# Substitutions in a nanobody designed against ribosomal protein S23

The target is the bacterial 30S ribosomal protein S23.

Target sequence: MNVKVIKSYRDLIVWQKAHALGKKVIEICSKFPNIEEARIIKKQFIRAATSIPANIAEGYGGNKGRVFQNSLTIARRETTETDYWLLLSYELGYISHVSIKIFID

Starting nanobody, numbered sequentially along its chain: EVQLVESGGGLVKPGGSLRLSCAASGFTFSLAAMAWFRQAPGKEREFVSKIYIIGIIEYADSVKGRFTISRDNAKNSLYLQMNSLRAEDTAVYYCARYIPSPSSRTFIWGQGTLVTVSS

Predicted starting complex, target first:
Amino acid sequence: MNVKVIKSYRDLIVWQKAHALGKKVIEICSKFPNIEEARIIKKQFIRAATSIPANIAEGYGGNKGRVFQNSLTIARRETTETDYWLLLSYELGYISHVSIKIFID
Amino acid sequence: EVQLVESGGGLVKPGGSLRLSCAASGFTFSLAAMAWFRQAPGKEREFVSKIYIIGIIEYADSVKGRFTISRDNAKNSLYLQMNSLRAEDTAVYYCARYIPSPSSRTFIWGQGTLVTVSS
């Protein structure tokens, strides 16, 4: 998006990055093994990752002061949780060494 | 044995700039969330900035727009570029490795580097 004027939450760089992250997480989780433990973990991983851009978008729609700051606080907590599920998934072998690079550049 | 060694602190006049470095060893740096904290004399240690494994960056409101966190995974190094420094930024700055936990915040700390902003 080449819009220079902020018109909606879609113009926020932080939202754009969080949205792209959510899509990457969904894509990598589709490759998890078809076992119960992996299904449980992917549900939590996807929920946490997609909550980040959802909370940014919700906060932008309210007052930009305290309501927006509260939504950003929630998004930060979900970001921490997303890091945790990424690390756990990698340590369990659900995410390959090659695939992890899409998250760490 | 995890080691975090900060450097780059010093004396600087208000409005000046400094770049802090943190050399990391003893863990897989690219798979760690990293942070900067600071502690002013007589105060509790406070958050400055964090960079997550997934690349999202967080700043304390007091430094937003003036400080920039970055990392170089090839050099196992974390950086903090500090611009437009103020007397209130005087503190010992600590590099920290974040240990993810669902219920708590746990960090492994470096030794710190002193930044003094003074006329």

All structures and binding outcomes here are predicted by computation, and none has been measured.

1. What happens when the nanobody's CDR2 loop receives I53L? The variant scores below the starting sequence, which remains the working design. The original isoleucine rests against target D83 and forms a hydrogen bond to it through its backbone. With leucine, no reliable binding pose is predicted. The two side chains have the same atoms but branch at different carbons, which suggests that shape matters here as well as hydrophobicity.

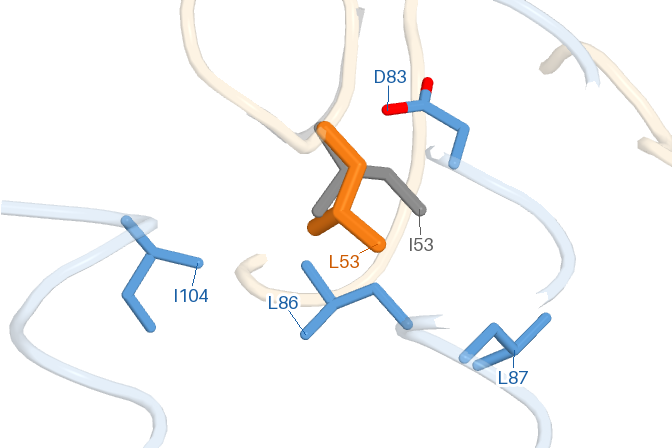
Binder substitution I53L is shown near target D83, L86, L87 and I104, with the old side chain gray, the new one orange and the target's residues blue. Only one of the repeated predictions is pictured each time, with dashes for its possible hydrogen bonds; the discussion ignores those that don't recur across predictions.

2. How does the binder fare with S30V+K50Y+Y52N+I54L? It scores far below the working design. Beforehand, binder S30 and K50 only graze the target, Y52 lies across target T79, T80 and D83, and binder I54 nestles among target L21, T79, T82 and D83. The variant cannot be placed with confidence. Altering two well-packed CDR2 side chains together may be the trouble, but this trial cannot divide the blame among its four substitutions.

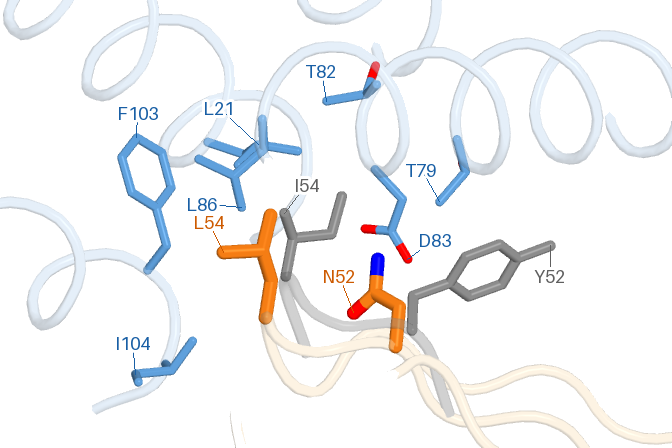
I54L and Y52N are laid onto the earlier design's pose, near target L21, T79, T82 and D83.

3. What does the smaller side chain of I53V do? This variant scores far below the working design. Valine keeps isoleucine's branch next to the backbone and lacks just one carbon, yet the predicted pose becomes uncertain, and the contact with target D83 can no longer be traced. Taken with the leucine result, this suggests that binder position 53 needs both the reach and the branching of isoleucine.

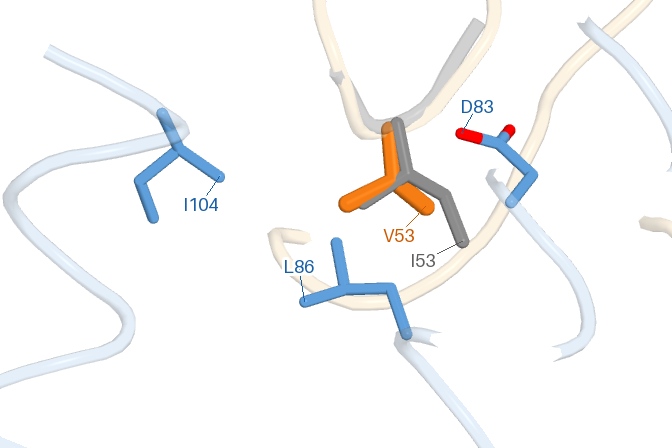
I53V is shown beside target D83, L86 and I104.

4. Where does K50N+I54E+I56Y+Y98T leave the binder? Its score falls far below that of the working design. Originally, binder I56 leans on target T79, while binder Y98 and, more faintly, K50 meet target T80. No dependable pose emerges afterward. Putting a charged glutamate where binder I54 meets the hydrophobic target L21 is plausibly costly, since burying a charge strips away its water, but the other substitutions may contribute too.

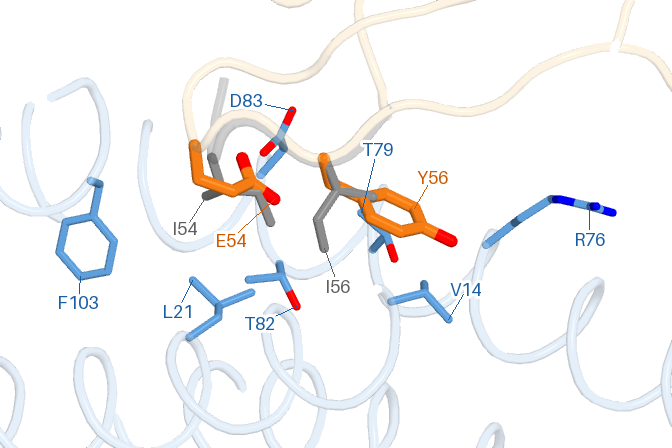
I54E and I56Y are overlaid on the earlier design's pose, with target residues including L21, R76, T79 and D83.

5. What comes of A33L, in CDR1? The result scores below the working design. The binder's small alanine just brushes target D83, and with leucine the complex has no trustworthy predicted arrangement. A light contact does not always mean there is room to fill, and one possible reading is that the larger side chain crowds its neighbors.

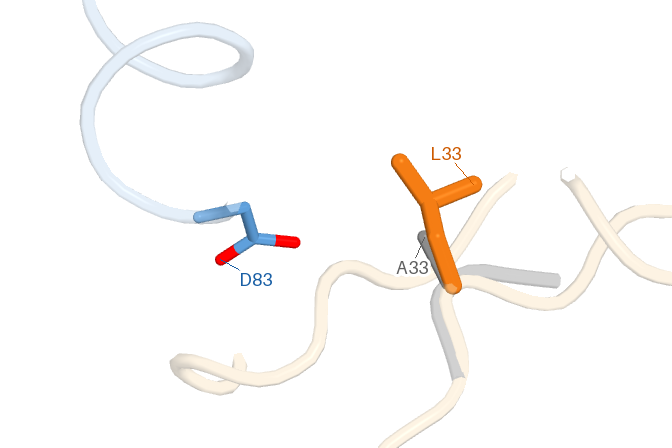
A33L is shown next to target D83.

6. How does Y98E, in CDR3, compare? It scores above the starting sequence and becomes the working design. The tyrosine sits against target T80, whereas the glutamate makes no lasting contact with the target. Nearby, binder P100 gains a hydrophobic contact with target L87. Removing a bulky ring may let the loop settle more favorably, in which case the benefit is indirect.

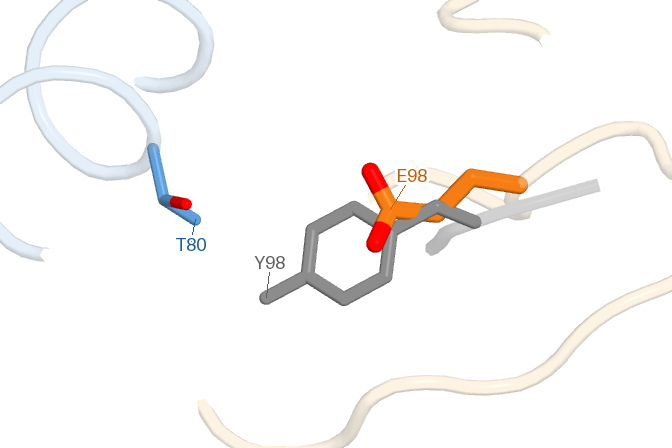
Y98E is shown with target T80.

7. What follows from S101I, further along the same loop? The variant scores far below the working design. The binder's serine only skims target Y84, and the isoleucine finds no steady partner. A hydrophobic side chain generally offers little unless it can be buried, but so small a change in contacts does not explain so large a drop.

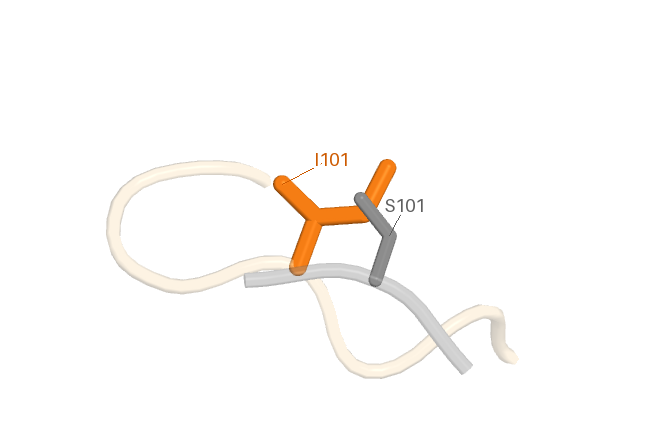
S101I is shown with no target residue close enough to be drawn.

8. What does I54L do on its own? It scores far below the working design. The binder's isoleucine fits among target L21, T79, T82, D83 and F103, with a backbone hydrogen bond to D83. Leucine retains target L21, T82 and F103 and reaches L86, but gives up T79 and D83, including that bond. Moving the branch one carbon outward seems to shift how the residue sits, showing how a side-chain substitution can disturb a backbone interaction.

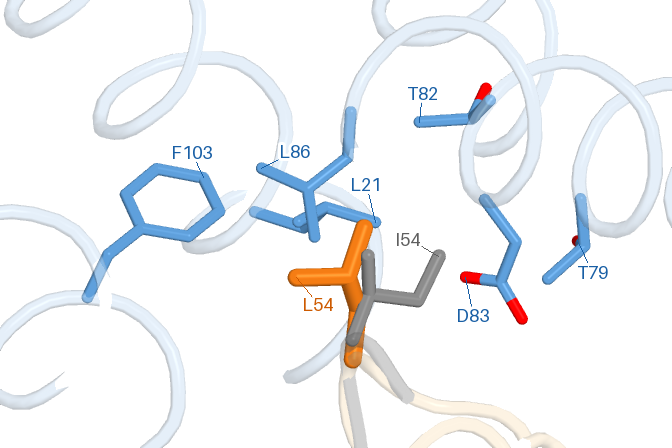
I54L is shown among target L21, T79, T82, D83, L86 and F103.

9. What is the effect of E58Y, in CDR2? This variant scores above the working design and takes its place, carrying Y98E along. The binder's glamutate forms a salt bridge with target R76. Tyrosine sacrifices that charge pairing but still lies against R76, and it adds both packing and a hydrogen bond with target T79. Binder Y52 also gains a hydrogen bond to target T80, and binder I56 reaches target K17. A broad ring with a polar tip apparently suits this stretch of helix better than a negative charge does.

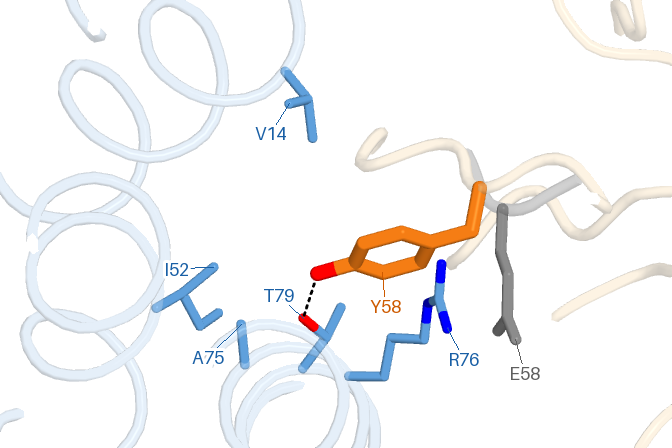
E58Y is shown with target V14, I52, A75, R76 and T79.

10. What happens when Y52A removes a ring from CDR2? The score is about level with that of the working design, which stays unchanged. Tyrosine covers target T79, T80 and D83 and bonds to T80, while alanine merely brushes T79 and D83. Binder I56 also loses its hold on target K17 and T79. In exchange, binder L31 meets target I104, binder F47 meets target R76, and binder K50 supplies a hydrogen bond to target T80. These gains may offset the losses.

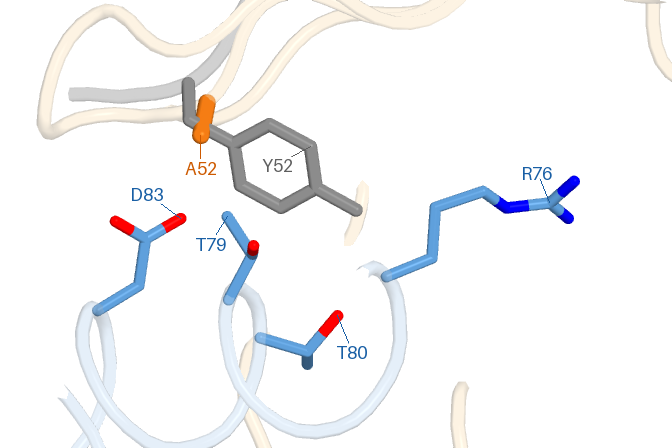
Y52A is shown facing target R76, T79, T80 and D83.

11. How does I54T+Y58E+E98D+S103R turn out? The combination scores far below the working design, and its pose is unresolved. Threonine brings a hydroxyl to the binder position that faces target L21, and Y58E removes the tyrosine that engages target R76 and T79. Binder E98 and S103 have little or no target contact beforehand. The CDR2 substitutions are therefore reasonable suspects, although this trial isolates neither.

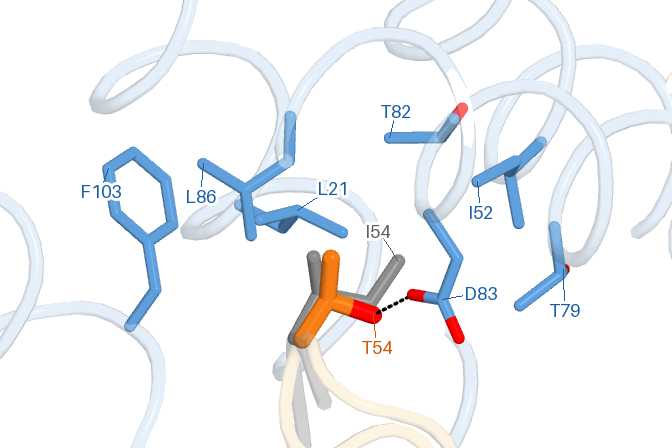
I54T is shown among target residues including L21, T79, T82 and D83.

12. What about L31Y+Y52L+I53Q+P100S, spanning all three binding loops? It scores far below the working design. Binder L31 normally touches target L87, Y90 and I100, binder I53 reaches target D83, L86, L87 and I104, and binder P100 also rests on target L87. Binder Y52 provides a hydrogen bond to target T80. The variant has no reliable pose to compare. More polar side chains may suit this largely hydrophobic patch poorly, but no single substitution can be held responsible.

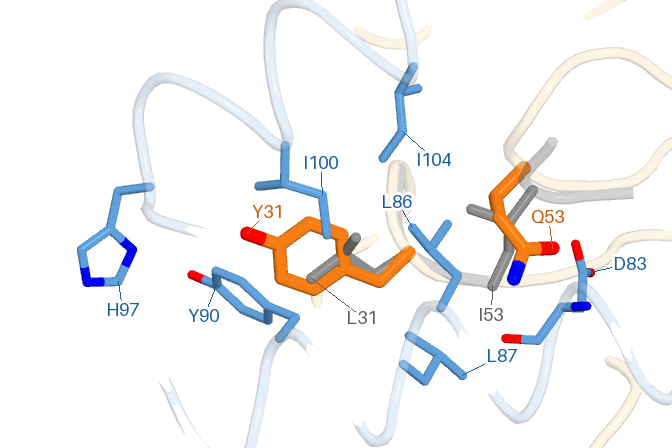
L31Y and I53Q are laid onto the earlier design's pose, near target D83, L87, Y90, I100 and I104.

13. How does the binder respond to I57L? The variant scores below the working design. The isoleucine makes only glancing contact with target V14 and K17, and leucine keeps no consistent contact. Next door, binder I56 loses its packing against target K17 and L21. Position 57 may thus matter partly through how it presents its neighbor, at least in this sequence.

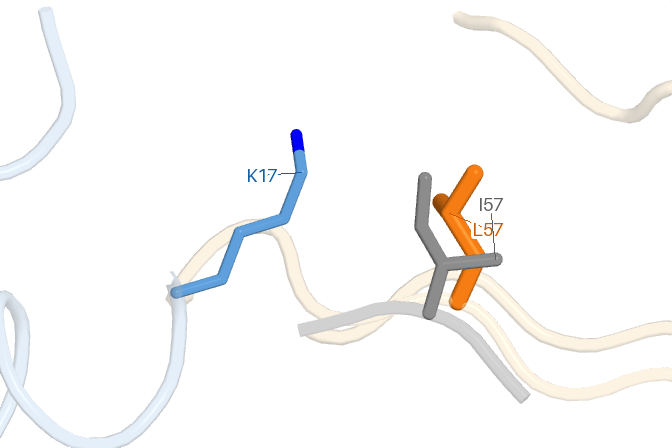
I57L is shown near target K17.

14. What results from Y52A+I54V+I57L+S103R? This set scores above the working design, and all four substitutions are carried forward. Binder V54 touches less of the target than isoleucine does, but preserves the contact with target L21 and the backbone hydrogen bond to target D83. Binder A52 gives up the tyrosine's packing and hydrogen bond, L57 remains peripheral, and R103, like the serine before it, has no stable partner. Binder I56 loses target K17, while binder L31 gains target I104 and binder F47 and K50 close against target R76. Alone, Y52A scores level and I57L lower, so the gain presumably involves I54V, S103R or an interplay within the set.

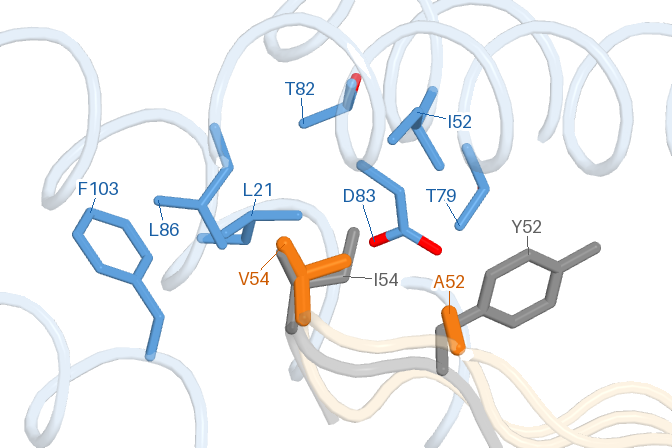
I54V and Y52A are shown with target residues including L21, T79, T82 and D83.

15. What does E98H do in this setting? It scores below the working design. By now binder E98 both touches target T80 and forms a hydrogen bond to it, despite lying near the like charge of target D83. Histidine stays against T80 without the bond, and binder P102 loses contact with target E81. Those losses appear to outweigh any relief from repulsion. As with tyrosine, a ring seems to fit here less well than glutamate.

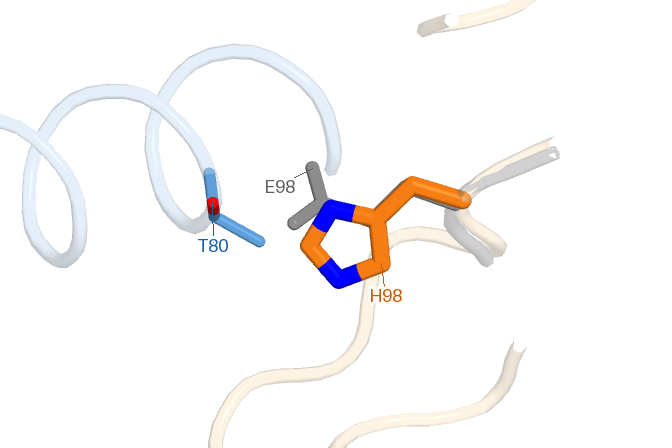
E98H is shown beside target T80.

16. How does I56S, in CDR2, fare? Its score lands far below that of the working design. The binder's isoleucine fills a mostly hydrophobic site formed by target A18, L21, I52 and T79. Serine, short and polar, hardly reaches L21 and T79. Binder V54 picks up target F103, but that apparently cannot make up for the lost packing.

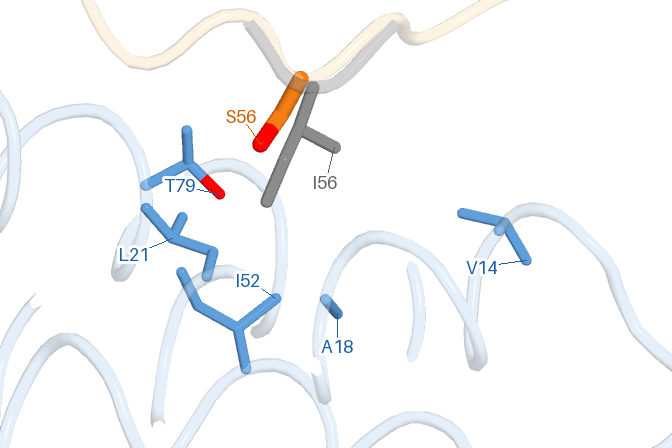
I56S is shown among target V14, A18, L21, I52 and T79.

The best design overall comes from trial 14. It carries Y52A+I54V+I57L+E58Y+Y98E+S103R, scores far above the starting nanobody and has a confidently predicted interface.

Final sequence: EVQLVESGGGLVKPGGSLRLSCAASGFTFSLAAMAWFRQAPGKEREFVSKIAIVGILYYADSVKGRFTISRDNAKNSLYLQMNSLRAEDTAVYYCAREIPSPRSRTFIWGQGTLVTVSS

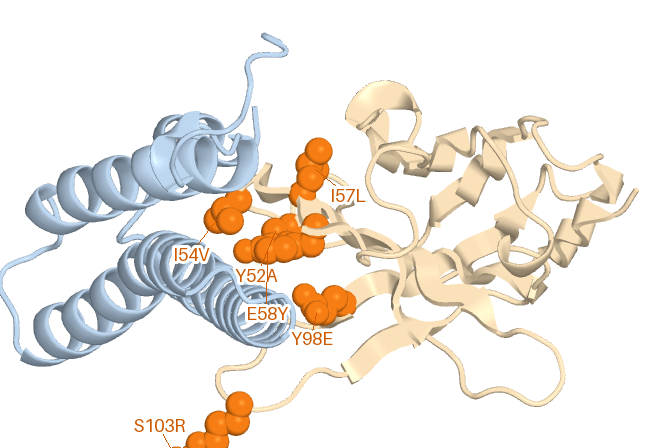
The whole final complex is shown with the target pale blue, the binder pale orange and the side chains that differ from the start as orange spheres.

What, then, does this target want from a binder? The predictions favor a CDR2 loop fitted closely to its helices, with backbone hydrogen bonds from binder positions 53 and 54 to target D83. That means isoleucine at 53, isoleucine or valine at 54 (valine being tested only in combination), and a substantial hydrophobic side chain such as isoleucine at 56, facing target A18, L21 and I52. Tyrosine is favored at binder position 58, where it lies against target R76 and forms hydrogen bonds to target T79 and the backbone of A75.

Around this core, the predictions favor glutamate at binder position 98, which joins binder K50 in bonding to target T80. The best model also keeps binder L31 against target Y90, I100 and I104, and binder P100 and P102 against target Y84, while alanine suffices at binder position 52. The predictions argue against leucine at binder positions 33, 53 and 54, valine at 53, serine at 56, rings at 98 and isoleucine at 101. Near target D83 especially, even an exchange between similar hydrophobic side chains can weaken predicted binding.